Side chains at a nanobody interface with a DUF6504 protein

The starting design is a nanobody with this sequence: EVQLVESGGGLVQPGRSLTLSCAASGFTSGWYMDGWYRQAPGKQRELVAAIAGEVTYYADSVKGRFTISRDNAKNSIYLQMNSLRPEDTALYYCARITFGDDDTTIVWGQGTQVTVSS

Its target is a DUF6504 domain-containing protein from Nocardioides: MVRYDDPVEVRTGTGGQEGPAQFLWRGRLWKVKEVLERRSQELPRRELWRVAAGRGRLDQGGRPADVFELAHDLRVGRWQLLGAGSGVGE

A model of the two together, with the target as the first chain:
């Protein structure tokens, strides 16, 4: 897991489901395929999400999803990308 | 359908600054990202900077020197380019990328030439 601290735009699930469904990172759209873990962090206060996500059409052929860690600052409603699988951000 | 028109390119000396402007006309619904791309002769078109909502992205080669911004009232996107180098010479394109359920749509401007030379 390569560490980052990048702001990201996140869209949550349709119908008000909890958790990230899509995010824009480094000029690319990522679609969440599975939430692997959700936990609360106190310092700083935010929710952490570990997800498997892929790129839209490029992932239709059964390619493995990449793993990302997203943080949601609930006070201001902003998201950060904290981690991504090796080679994904290059 | 949205149309994009770039302006502000020109010939400048190394170390100088330019501001590129991109006027958008028409309507875009849904989730989209605006960006500046550039293409130097013999090279692939590359993303230079992007903006979606409050989030920005910069290519490593321009980080700290270029700033993307958006004025929603004027439906315009800007690229402030400082400390220009000869390797920044390229045709610069404004783009709007709209994200649909199954596809991504890109609208391109015509391009504006930036030449950095002594």
């Amino acid at each position: 897991m390569v560490r980052y601290d990048d702001p990201v735009e996140v869209r949550t699930g349709t119908g008000g489901q909890e958790g990230p469904a899509q995010f824009l990172w480094r000029g690319r759209l990522w679609k969440v395929k599975e939430v692997l873990e959700r936990r609360s962090q106190e310092l700083p206060r935010r929710e952490l999400w570990r997800v498997a996500a892929g790129r839209g059409r490029l992932d239709q052929g059964g390619r493995p999803a990449d793993v990302f860690e997203l943080a949601h600052d609930l006070r201001v409603g902003r998201w950060q990308l904290l981690g991504a699988g090796s080679g994904v951000g290059e | 359908e949205v149309q994009l028109v770039e302006s502000g390119g020109g010939l400048v000396q190394p170390g100088r600054s330019l501001t590129l402007s991109c006027a958008a006309s028409g309507f875009t619904s849904g989730w989209y990202m605006d960006g500046w791309y550039r293409q130097a002769p013999g090279k692939q078109r590359e993303l230079v900077a992007a903006i979606a909502g409050e989030v920005t992205y910069y290519a490593d080669s321009v980080k700290g020197r270029f700033t993307i911004s958006r004025d929603n009232a004027k439906n315009s996107i800007y690229l402030q380019m400082n400390s220009l180098r000869p390797e920044d010479t390229a045709l610069y394109y404004c783009a709007r990328i709209t994200f649909g359920d199954d596809d991504t749509t890109i609208v391109w401007g015509q391009g504006t030439q930036v030449t950095v030379s002594s």

Every structure and outcome here is computed, and none rests on a binding measurement. Numbering is sequential along each chain, not by an antibody scheme, and residues belong to the binder unless marked as the target's.

The nanobody sits against target strands and their adjoining loops. In CDR1, W31 lies across target E9, R11, Q22, F23, L24 and L29, while M33 meets target G27. In CDR2, E54 makes a backbone hydrogen bond to target E9 and a salt bridge with target R78, V55 rests on target P7, V8 and E9, and Y57 leans on target R26. In CDR3, F99 covers target L24 and L29, and D101 makes a backbone hydrogen bond to target K31.

Problem: What does the swap E54V do to the starting design?

Solution: Predicted binding is about the same, so the starting design remains the working design. Valine gives up the hydrogen bond and salt bridge and only grazes target E9, suggesting that those bonds bring little net benefit here.

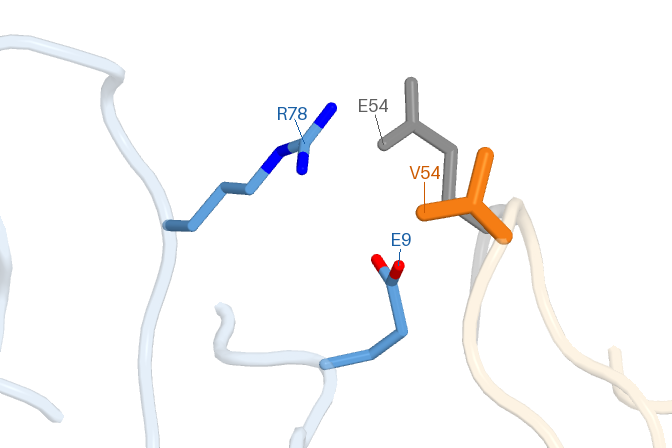
E54V beside target E9 and R78, with the old side chain gray, the new one orange and target residues blue. Here and below, any dashes link polar atoms that lie close in one sampled model; the discussion ignores those that don't recur across predictions.

Problem: How does G53K, in CDR2, fare?

Solution: This variant is predicted to bind much more tightly and becomes the working design. Glycine hardly reaches target E9, whereas lysine makes a backbone hydrogen bond to it. W31 gains a hydrogen bond to target E9, E54 settles against that same residue, and framework L47 meets target G27, although the links to target R78 and K31 disappear. Replacing flexible glycine may steady the loop, and a positive charge may suit the nearby glutamate.

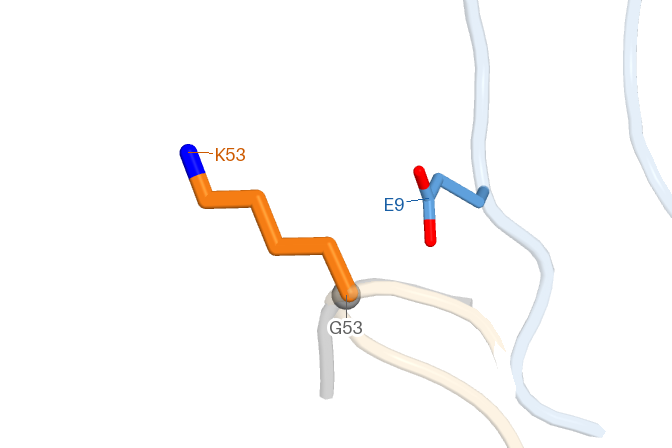
G53K beside target E9.

Problem: What follows from combining E54K, Y57D and T104D?

Solution: The result is a large predicted loss, and the variant is dropped. It cannot be placed reliably, so its contacts are unknown. Removing the ring that lies on target R26 may hurt, but the charge changes near target E9 and L29 could also contribute.

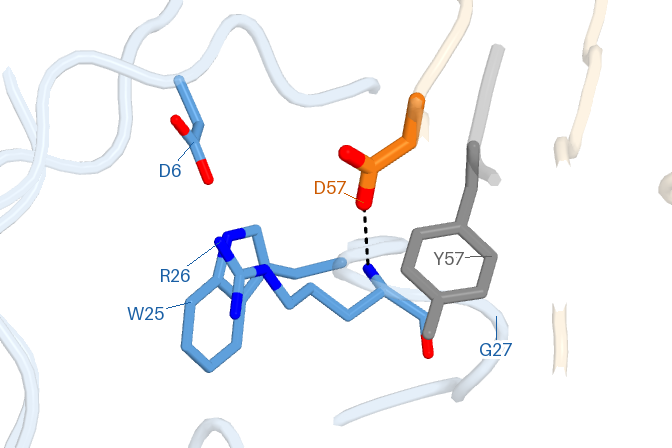
Y57D with target D6, W25, R26 and G27.

Problem: What does E54V do with K53 present?

Solution: The modelled interface is about as good as before, and the working design stands. Both residues lie against target E9 and make the same backbone hydrogen bond, which needs no acidic side chain.

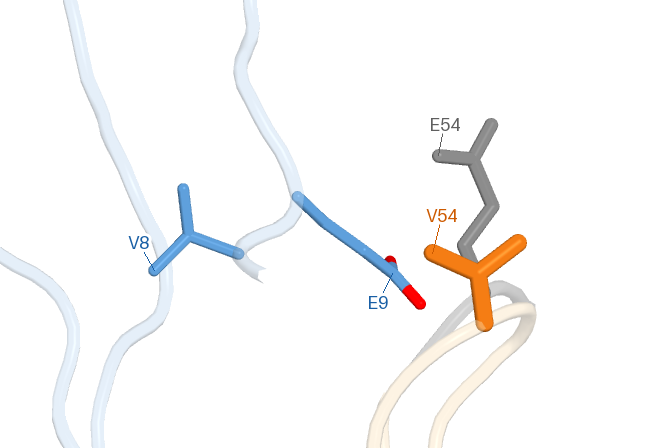
E54V beside target V8 and E9.

Problem: What happens when E54V comes with V55M and I106T?

Solution: The modelled interface improves, and all three swaps are kept. V54 takes over target P7, V8 and E9, the patch V55 covered, while the longer M55 reaches target L24, R26 and G27. Position 106 has no lasting contact either way. The broader nonpolar coverage plausibly explains the gain, though no swap can be credited alone.

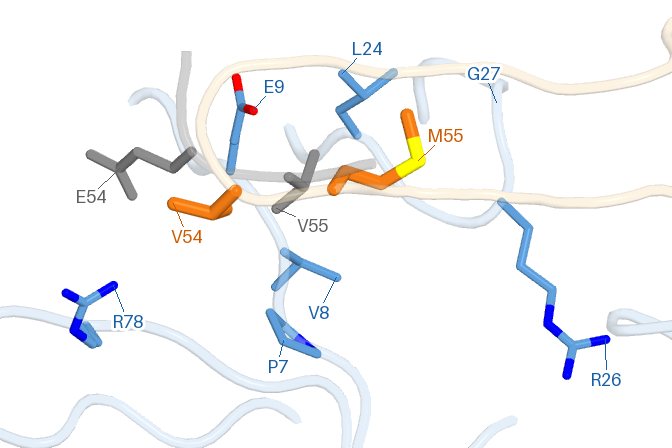
V55M and E54V with target P7, V8, E9, L24, R26, G27 and R78.

Problem: What is the effect of M33L, in CDR1?

Solution: The variant is predicted to bind more weakly, so M33 stays. Both side chains touch target L24 and G27, leaving the difference unexplained by contacts. Unbranched, flexible methionine may simply fit better.

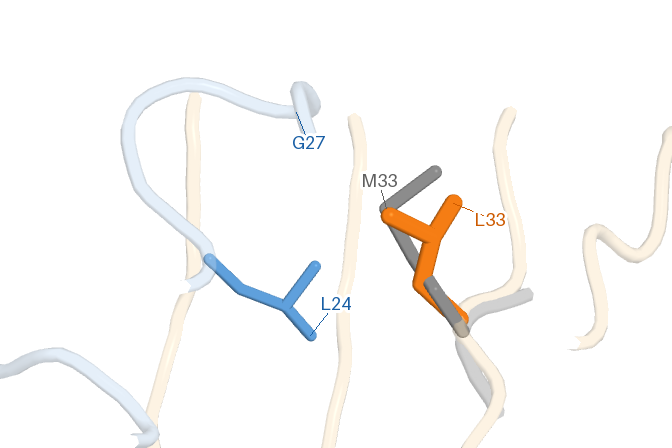
M33L beside target L24 and G27.

Problem: How do K53H, V54R and F99W fare together?

Solution: The modelled interface deteriorates sharply, and none is kept. No dependable arrangement emerges. Arginine puts a long, charged chain where valine meets target P7 and V8, and tryptophan may crowd target L24 and L29, but losing K53 could matter as much.

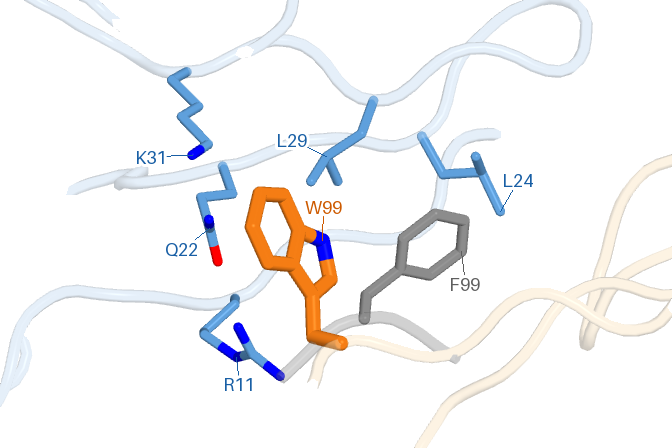
F99W laid onto the earlier design's pose, with target R11, Q22, L24, L29 and K31.

Problem: What comes of K53G, V54E and M55V, which restore the original CDR2?

Solution: A large predicted loss follows, leaving the working design unchanged. Positions 53 and 54 lose their backbone bonds to target E9, and V55 returns to target P7, V8 and E9. Also gone are W31's hydrogen bond, M33's contact with target L24 and a backbone bond from F99 to target R11. The restored salt bridge with target R78 does not compensate, and CDR2 appears to help seat the other loops.

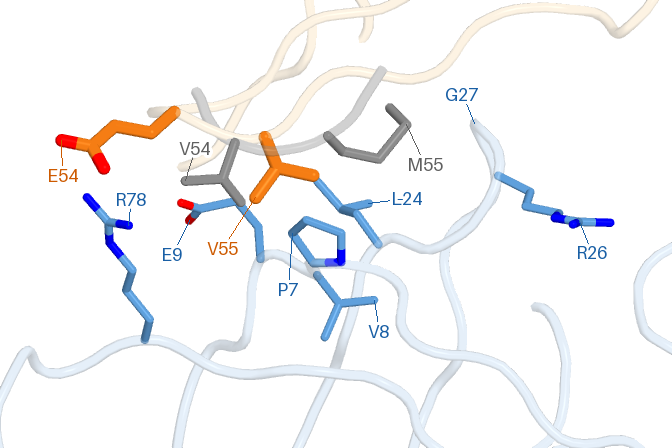
M55V and V54E with target P7, V8, E9, L24, R26, G27 and R78.

Problem: What do W31F, M55F, G100T and D101P do as a set?

Solution: This variant is predicted to bind far more weakly and is set aside. Its placement is uncertain. Phenylalanine at 31 is smaller than tryptophan and lacks the ring NH that can bond to target E9, while threonine might disturb G100's backbone bond to target R11. The individual effects cannot be separated.

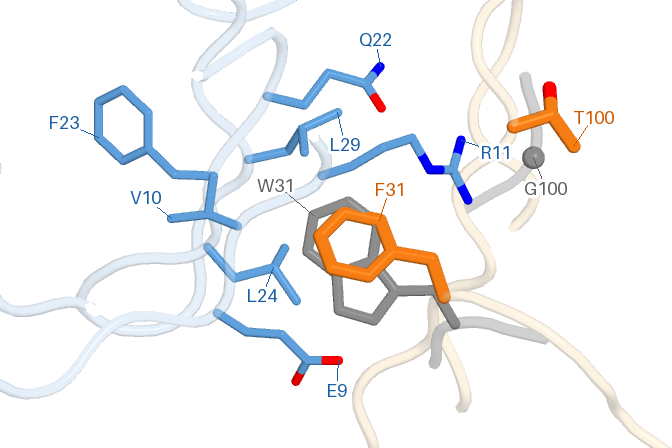
W31F and G100T with target E9, V10, R11, Q22, F23, L24 and L29.

Problem: How does a variant with Y57P, F99I and T104I compare?

Solution: It shows a large predicted loss and is discarded. With no trustworthy structure, the cause is conjecture: aromatic rings are removed from target R26 and from target L24 and L29, and proline may distort the backbone at 57.

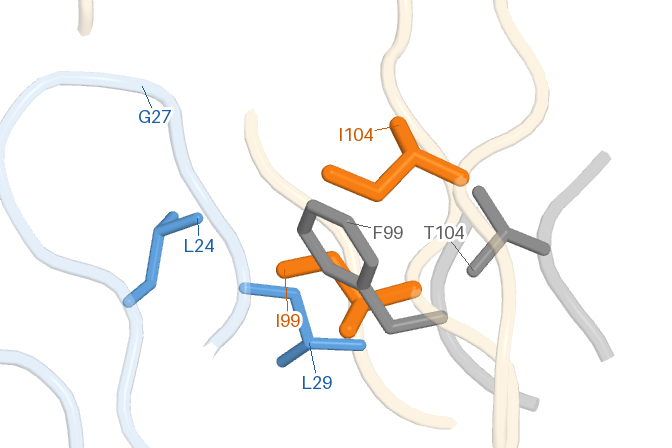
F99I and T104I with target L24, G27 and L29.

Problem: What does F99Y, in CDR3, do alone?

Solution: The modelled interface deteriorates, so F99 stays. Tyrosine keeps the backbone bond to target R11 and still covers target L24 and L29, so the contacts offer no explanation. Its hydroxyl may be poorly accommodated beside the leucines.

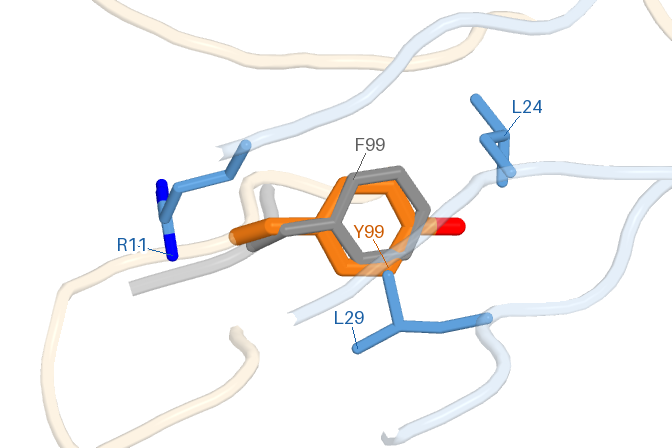
F99Y beside target R11, L24 and L29.

Problem: What results from M33Y, A52K and K53R?

Solution: Binding is predicted to be much weaker, and the working design stands. Y33 hydrogen bonds to the backbone of target G27 but leaves target L24. K52 presses on target E9 and L24, and R53 trades the backbone bond to target E9 for a salt bridge. Meanwhile W31 loses its hydrogen bond and V54 leaves target P7 and V8. The bulkier residues seem to make their contacts at their neighbours' expense.

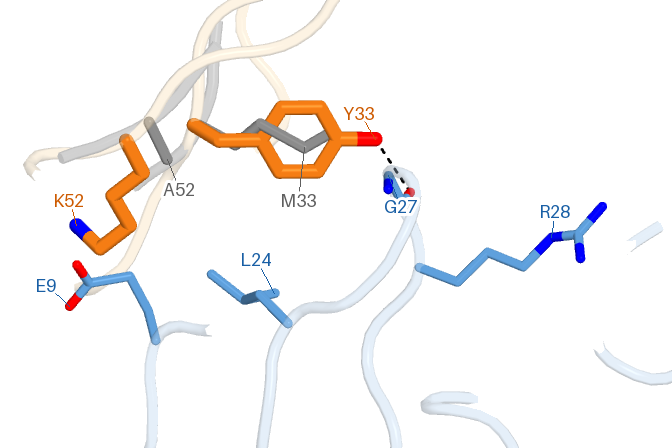
M33Y and A52K with target E9, L24, G27 and R28.

Problem: How do A52G, Y57F, Y58S and D101P fare together?

Solution: They bring a predicted gain, and all enter the working design. F57 lies on target R26 as tyrosine did, and framework D60 gains a salt bridge with that arginine. G52 grazes target E9 but no longer target L24, position 101 still only brushes target R11 and Q22, and position 58 has no lasting contact. The salt bridge may explain the gain, but which swap enables it is unresolved.

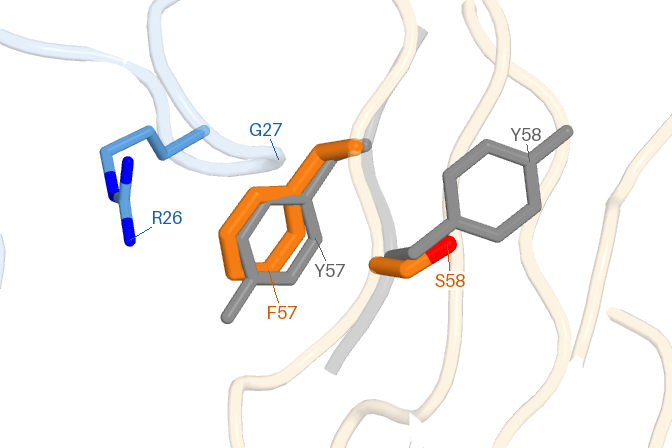
Y57F and Y58S with target R26 and G27.

Problem: What is the effect of G52I, F99V and D102F?

Solution: The modelled interface deteriorates greatly, and the swaps are dropped. No reliable placement is found. Isoleucine may crowd the space near target E9, and valine may be too short to cover target L24 and L29. D102 has no lasting contact to lose.

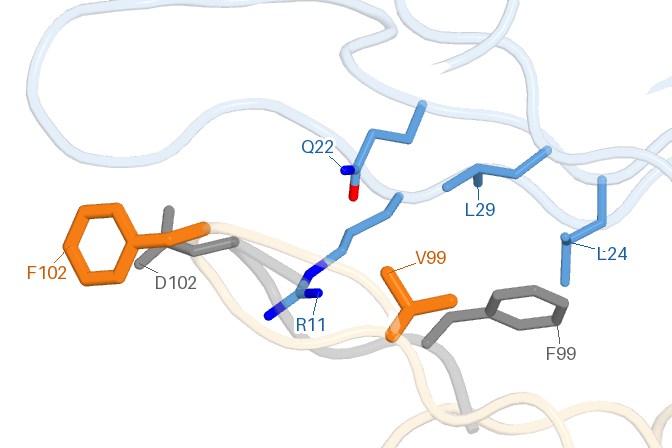
F99V and D102F with target R11, Q22, L24 and L29.

Problem: What happens with the reversions V54E, M55V, F57Y and P101D?

Solution: The variant is predicted to bind more weakly and is not kept. Backbone bonds to target E9 survive at 54 and 55, but V55 leaves target L24, R26 and G27 for the patch V54 covered. D60 also loses its salt bridge, while 57 and 101 keep their contacts. Weaker engagement around target R26 is a plausible cause.

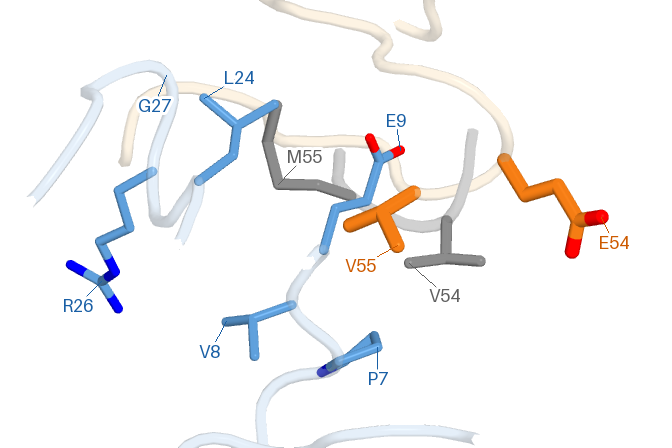
M55V and V54E with target P7, V8, E9, L24, R26 and G27.

Problem: What do W31I, G52A, F57Y and T105D do together?

Solution: They give a large predicted loss, so the working design stays. The variant has no dependable placement. A52 and Y57 occur in earlier, well-seated designs and T105 makes no lasting contact, so suspicion falls on losing tryptophan's broad ring and its bond to target E9, though W31I is not tested alone.

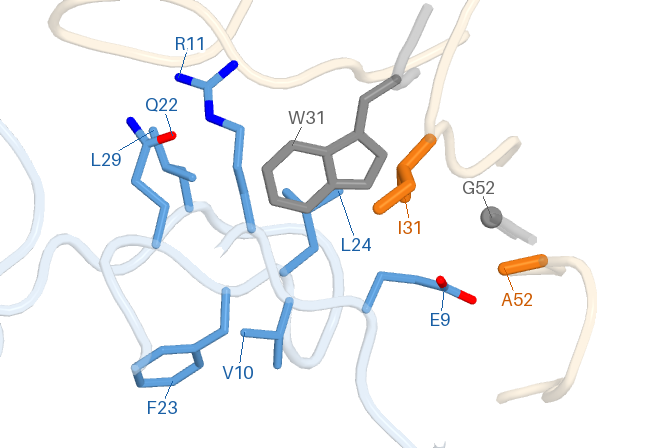
W31I and G52A with target E9, V10, R11, Q22, F23, L24 and L29.

The best design overall carries A52G, G53K, E54V, V55M, Y57F, Y58S, D101P and I106T. It has a confidently modelled interface and is predicted to bind much more tightly than the starting design.

Its sequence is: EVQLVESGGGLVQPGRSLTLSCAASGFTSGWYMDGWYRQAPGKQRELVAAIGKVMTFSADSVKGRFTISRDNAKNSIYLQMNSLRPEDTALYYCARITFGPDDTTTVWGQGTQVTVSS

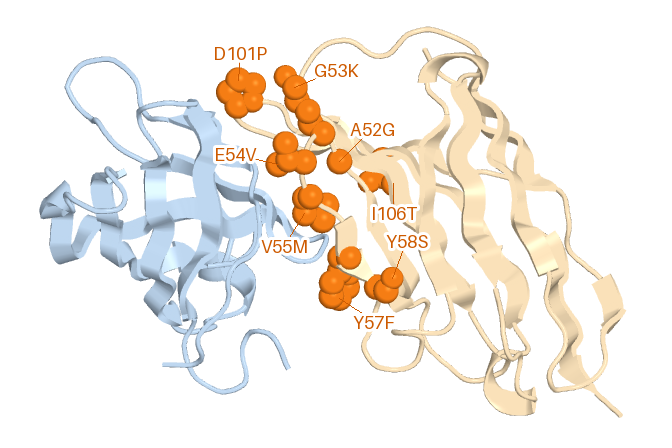
The whole final complex, with the target pale blue, the binder pale orange and side chains that differ from the start as orange spheres.

The predictions favor a binder that makes backbone hydrogen bonds along the target strand, from positions 53 to 55 to target E9 and from 99 and 100 to target R11, and covers the neighbouring nonpolar surface. Single swaps support lysine over glycine at 53, methionine over leucine at 33 and phenylalanine over tyrosine at 99. Combined swaps point, less directly, to tryptophan at 31, a small residue at 52, valine at 54 paired with methionine at 55, and an aromatic ring at 57 with D60 against target R26.

The predictions disfavor combinations that shrink W31, resize F99, add bulk at 52 or remove the ring at 57. They also argue against accepting a new salt bridge at the cost of backbone bonds and close nonpolar packing.